Interviewer: The target is a STAS domain-containing protein from Streptomyces.

Target sequence: MSVEAEVTVTVVDDVRIVRVAGDYDAEGAETLAHALALPAETGTSGTVVDLAKVTFADSSFLHTLLAAQYRHQTSGIPLVLAEVTPVLQRLLELTDVARAFTVAQTVPTATETVHARKSSTRRQ

Starting minibinder: SSERIEEFVDELLDMADRALKRFARAPPEEDELIESIFEVLISVLEEAAEDPELPEEKKEEIRERLRKLKEALEEVKRRRERRRRRRRRRR

Backbone model:
């Protein structure tokens, strides 16, 4: 049986964790765009995109991530990419798009990064 | 929030400038990748050009860059079509 495209959302410590798994085409990119949409129903401190299971990515996937980043910037909500695979990292570097994103190695580190970014926009 | 938007737009514009520079000197085998980069940047910048929170001067900067990107996209597409026709005619 083949693994179908799948986007799941969980919330940890008020951060939306959007896990991307499977093979993506334009329909999969649209599913991801919906999952990354703002305003979020839960996990309003920020968004982590868990990319550990991404083994195939094309321009529609990159467009989805960039558009989501633009939307998060306009809303003042951090977005952090986590678990970037070597294949996706190479694509981001080859396209010179990597600079648009904040990247963390792990989901827990990405969550900490979201909280650090949230705290820097509020004076404590 | 317009300061945060402007910062990200500046990054997008910088990416566009680098993509245009790369196209000017890239070997033909990079044309497919460059076409993809142009399409992605055009799509996101078109969305940004319609953002009411951006100052008009920033929107004009976006529109100028969009014009350059669209011209370059058309050029890379023509260049790729010529190469595909040549490859099909080889013996």

Designer: Every structure and binding outcome here is a computational prediction, and none has been measured.

Interviewer: The first round is I5->Q + F8->H + R18->Q, in the binder's first helix. I5 rests on target Y70 and T74, F8 on target Q69, Y70, Q73 and A100, and R18 forms a salt bridge with target D96. Where does this variant stand against the starting design, our reference?

Designer: Far behind in predicted binding, with no reliable placement on the target. Making hydrophobic side chains polar while removing a salt bridge plausibly undermines this helix's grip, though the effects cannot be separated.

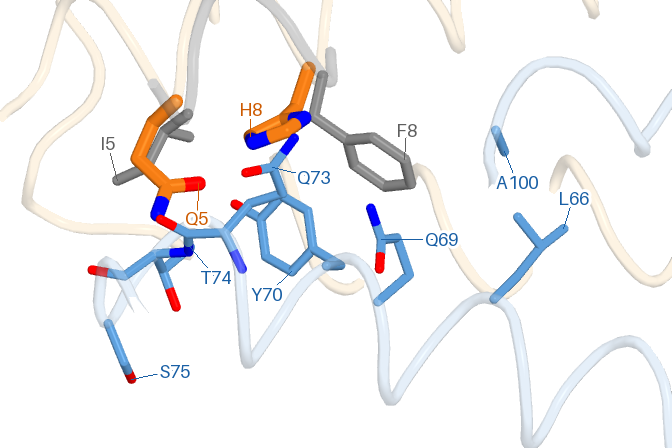
F8->H and I5->Q, overlaid on the earlier design's pose near target Y70, Q73, T74 and A100, with old side chains gray, new ones orange and target residues blue. These views use one predicted model apiece and draw its polar contacts as dashes; the text counts only contacts that most of the models share.

Interviewer: Binder M15, in the same helix, lies against target V97. How does M15->I affect the favourability of binding?

Designer: It is essentially unaffected in the prediction, so the reference stays. Isoleucine also meets V97, suggesting that either hydrophobic shape serves.

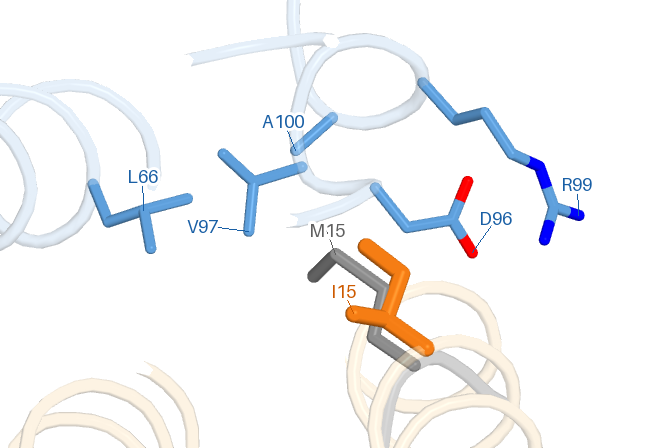
M15->I near target L66, V97 and A100.

Interviewer: Binder A72 sits in the third helix, without lasting target contact. A72->G: good idea or bad for binding?

Designer: Neither. Predicted binding holds steady, and alanine stays. Glycine makes no lasting contact either, and any cost to helix stability goes unseen in the outcome.

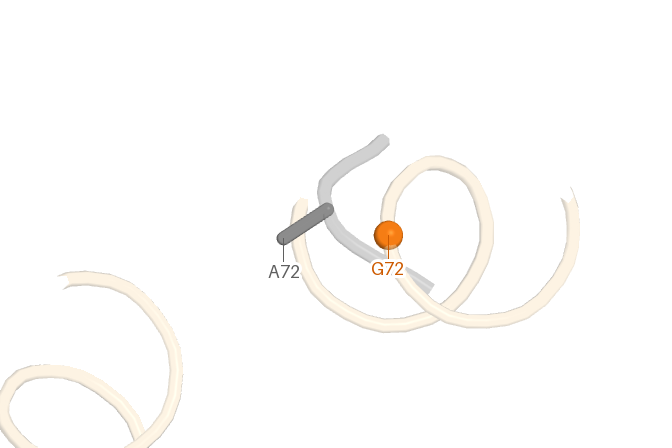
A72->G, with no target residue close enough to draw.

Interviewer: L54, in a binder loop, only grazes target Y70. Would L54->V be worth keeping?

Designer: Not especially; computed binding barely changes. Valine grazes Y70 too, so this marginal contact probably contributes little.

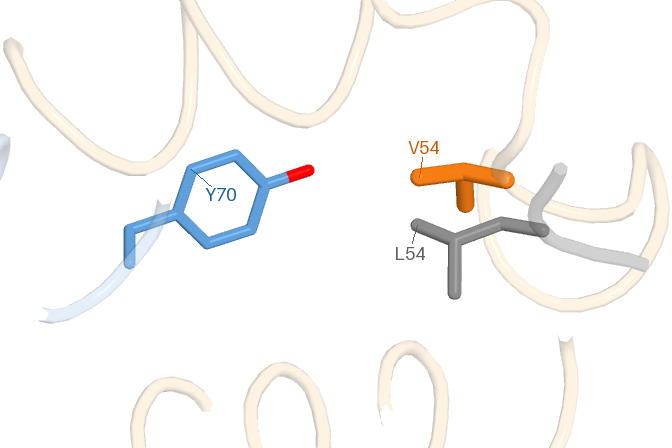
L54->V beside target Y70.

Interviewer: V40, in the binder's second helix, sits against target S59 and H63. True or false: V40->L would boost affinity.

Designer: False; predicted affinity stays level, and valine remains. Leucine keeps H63 and reaches target L62 and L66, but leaves S59. It seems to trade one patch of surface for another.

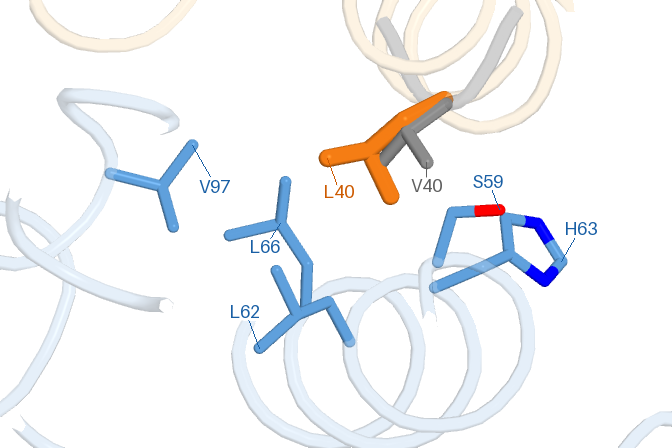
V40->L among target S59, L62, H63 and L66.

Interviewer: Next is D10->E + V40->I + E53->Q. Binder D10, in the first helix, has no persistent target contact, V40 meets target S59 and H63, and loop residue E53 brushes target T74. Where does this variant stand?

Designer: Far ahead in the prediction, and it becomes the reference. I40 keeps S59 and H63 while adding target L62, and binder V44 gains contact with target A67. E10 still has no steady partner, and Q53 still brushes T74. Isoleucine may fit well because it extends valine's branched shape, but removing the charge at 53 could also matter, and no replacement can take sole credit.

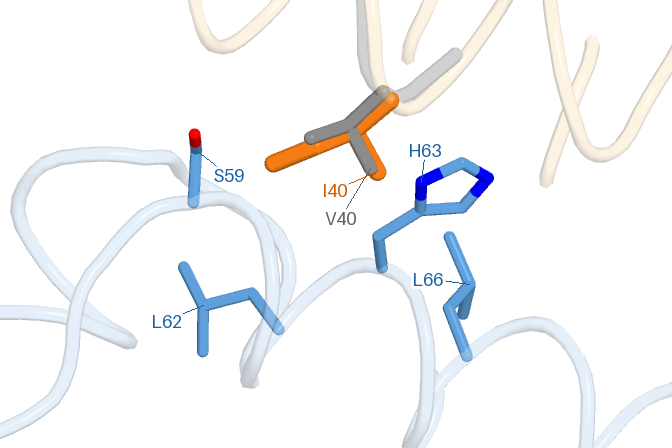
V40->I among target S59, L62, H63 and L66.

Interviewer: Binder S43, in the second helix, touches target H63 and hydrogen-bonds to it. What does S43->G do to the favourability of binding?

Designer: It goes up in the model, so G43 joins the reference. Glycine loses the hydrogen bond and hardly meets H63, so the contacts don't explain the gain. Perhaps dropping the side chain lets the helix settle more comfortably.

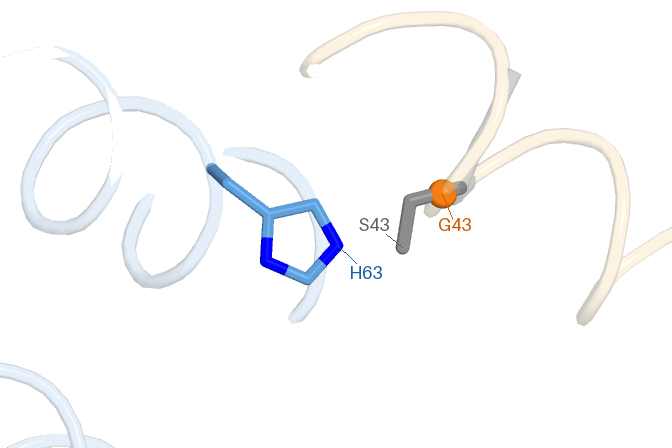
S43->G beside target H63.

Interviewer: Binder I37, also in the second helix, leans on target T95. Is I37->L a good idea or a bad one?

Designer: A bad one by the prediction: binding drops sharply, and isoleucine stays. Leucine still meets T95, but a salt bridge between binder E11 and target R99 disappears. Moving the side chain's branch point may shift how the helices sit, although the local contacts hardly account for so large a drop.

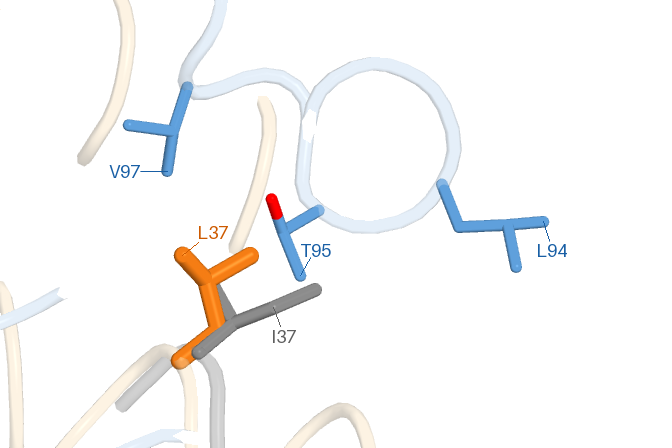
I37->L near target L94, T95 and V97.

Interviewer: Binder Q53 skims target T74 from the loop. Would Q53->D be worth adopting?

Designer: No, predicted binding declines. Aspartate has no steady contact with the target. It is shorter and negatively charged, and either feature could suit this edge of the interface less well.

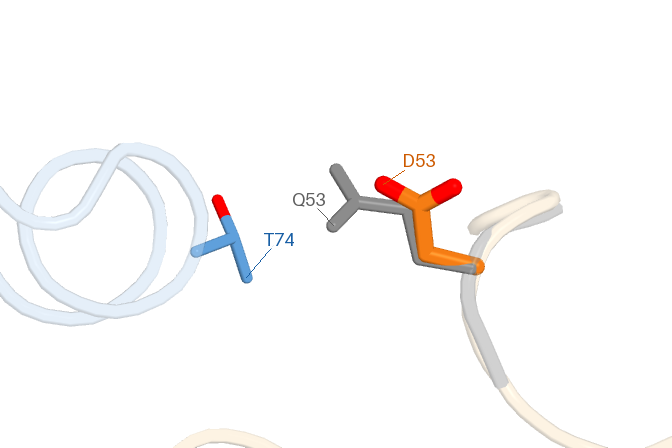
Q53->D near target T74.

Interviewer: Back to binder M15, resting on target V97. True or false: M15->R would raise affinity.

Designer: False; computed affinity falls steeply. Arginine hydrogen-bonds to the backbone of target D96 but gives up V97. Binder F8 also loses target A100, and binder E11 loses its packing and salt bridge with target R99. Since isoleucine is tolerated, the likely problem is a positive charge in a hydrophobic spot close to R99.

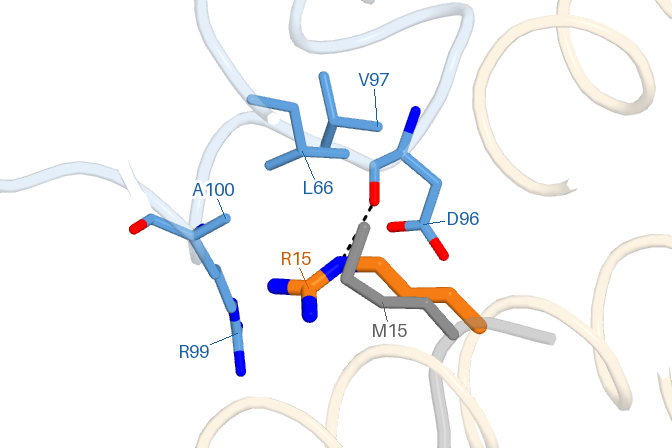
M15->R near target D96, V97, R99 and A100.

Interviewer: R4, early in the binder's first helix, hydrogen-bonds to the backbone of target Q73. Where does R4->A stand?

Designer: Level with the reference in predicted binding, so it isn't carried forward. Alanine scarcely reaches Q73, and binder E11 stops packing against target R99. The hydrogen bond appears dispensable, perhaps because water readily substitutes at the rim.

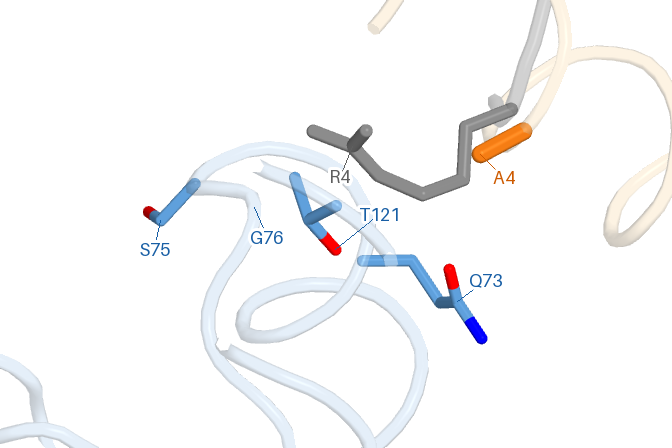
R4->A near target Q73, S75, G76 and T121.

Interviewer: Binder Q53 still has its light touch on target T74. How does Q53->W affect the favourability of binding?

Designer: It is predicted to go down a long way. Tryptophan finds no stable partner on the target. Its bulk may disturb the loop, but losing so faint a contact doesn't explain the size of the fall.

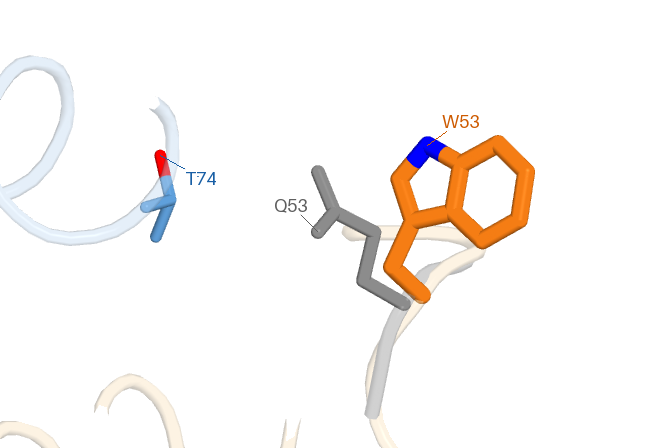
Q53->W near target T74.

Interviewer: M15->I comes up again, now in the updated reference, where methionine still contacts target V97. Good idea or bad?

Designer: Neither; modelled binding holds steady and methionine stays. Isoleucine keeps V97, and binder D14 gains a salt bridge with target R99 without evident benefit. Hydrophobic cover for V97 again looks like what counts.

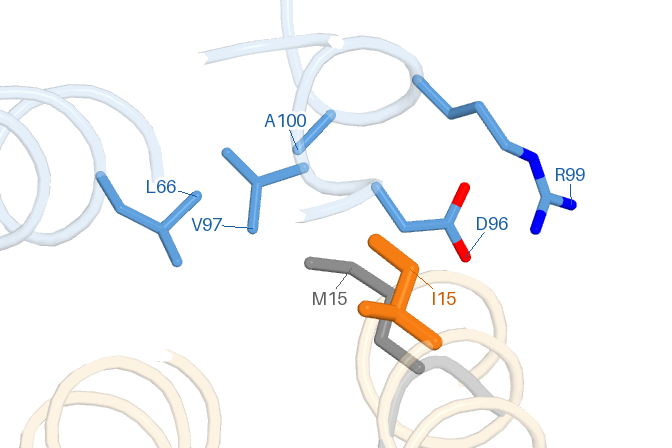
M15->I near target D96, V97 and R99.

Interviewer: Now R18->F + R22->K + A48->D. In the binder's first helix, R18 pairs with target D96 while lying near the like-charged target R99, and R22 hydrogen-bonds to the backbone of target L94. In the second, A48 sits against target Y70. Is the set worth keeping?

Designer: No, predicted binding declines drastically, and no dependable pose emerges. Phenylalanine cannot form the salt bridge, lysine has less reach than arginine, and aspartate would push a charge against an aromatic ring. Any of these could be responsible.

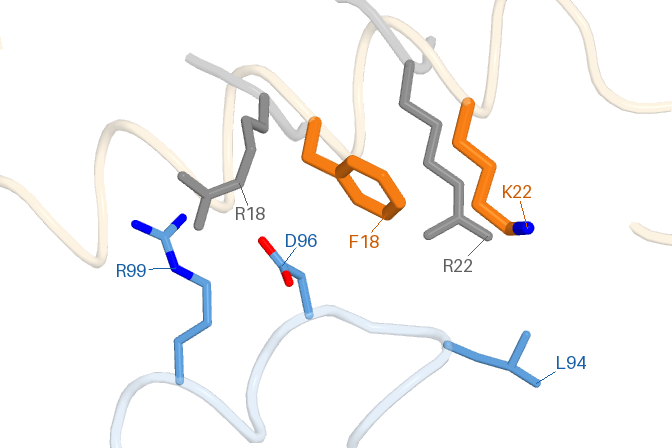
R18->F and R22->K near target L94, D96 and R99.

Interviewer: Consider E11->Y + S36->F + E47->D. Binder E11, in the first helix, forms a salt bridge with target R99. In the second, S36 grazes target S59, while E47 lies against target Y70 and R71 and pairs with the latter's charge. True or false: this boosts affinity.

Designer: False; predicted affinity goes down. Y11 lies against target R99 and A100, hydrogen-bonding to A100's backbone. F36 spreads over target D58, S59, L62, L91 and T95, and D47 hydrogen-bonds to target H63. But the salt bridges to R99 and R71 are gone. Binder F8 loses A100, I40 loses H63, and V44 moves from target A67 to H63. The new contacts apparently fail to repay those losses, though no single replacement can be blamed.

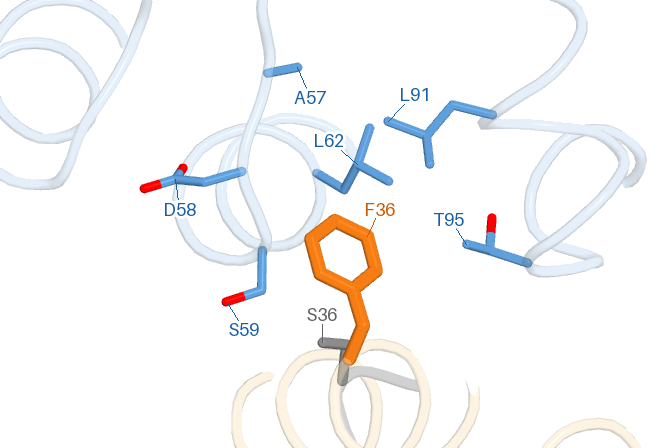
S36->F near target D58, S59, L62, L91 and T95.

Interviewer: D51, in the binder loop after the second helix, hydrogen-bonds to target Y70. Where does D51->N stand?

Designer: Ahead in predicted binding, and it becomes the reference. Asparagine keeps the bond to Y70 and adds another to target T74, while binder I5 gains contact with target Q73. The likely advantage is that an amide both donates and accepts hydrogen bonds, with no charge to strip of water.

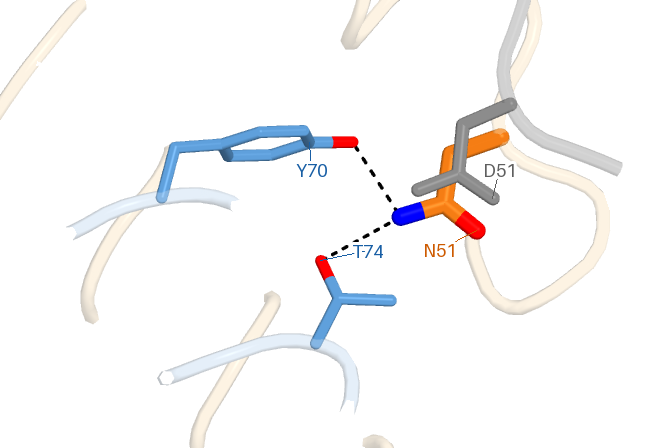
D51->N beside target Y70 and T74.

Interviewer: Next comes I5->L + E35->Q + G43->S. Binder I5 rests on target Y70, Q73 and T74. In the second helix, E35 has no regular target contact and G43 only brushes target H63. What happens to the favourability of binding?

Designer: It goes down in the prediction, so the reference stands. L5 keeps the same partners, Q35 has none, and S43 merely brushes H63. Binder M15 gains target A100 and binder Q53 settles on target T74, but binder E47 loses its packing against target R71, and binder R4 approaches the like-charged target R117. Restoring serine undoes an earlier gain, making it a suspect, though this round doesn't isolate it.

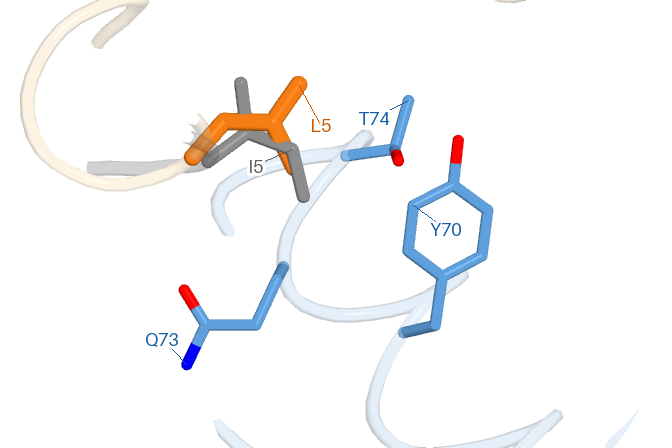
I5->L against target Y70, Q73 and T74.

Interviewer: Which design comes out best overall?

Designer: The one carrying D10->E + V40->I + S43->G + D51->N + E53->Q. It is predicted to bind far better than the start, with a confidently modelled interface.

Final sequence: SSERIEEFVEELLDMADRALKRFARAPPEEDELIESIFEILIGVLEEAAENPQLPEEKKEEIRERLRKLKEALEEVKRRRERRRRRRRRRR

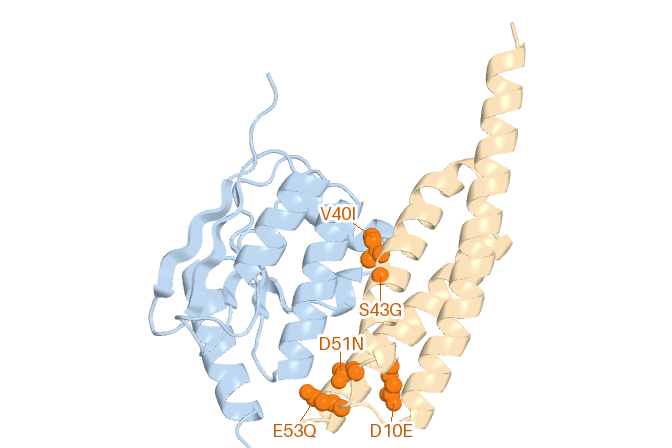
The final complex, with the target pale blue, the binder pale orange and side chains that differ from the start as orange spheres.

Interviewer: What does this target want from a binder?

Designer: The predictions favor a hydrophobic face across two helices. On the first, binder I5 and F8 cover the region around target Y70 and Q73, L12 meets target L66, and methionine or isoleucine at 15 covers target V97. On the second, binder L33 and I37 meet target L94 and T95, I40 lies against target S59, L62 and H63, and V44 and A48 flank target Y70. Shape matters: isoleucine is strongly preferred to leucine at 37, and glycine to serine at 43.

Around that face, the favored designs keep binder R18 paired with target D96, E47 with target R71, E11 beside target R99, and R22 at the backbone of target L94, although these positions change only in combinations. In the loop, the predictions favor neutral amides, N51 and Q53, near target Y70 and T74.

They disfavor arginine at binder position 15, aspartate or tryptophan at 53, and combinations that make the hydrophobic face polar or sacrifice salt bridges, even when new contacts appear elsewhere.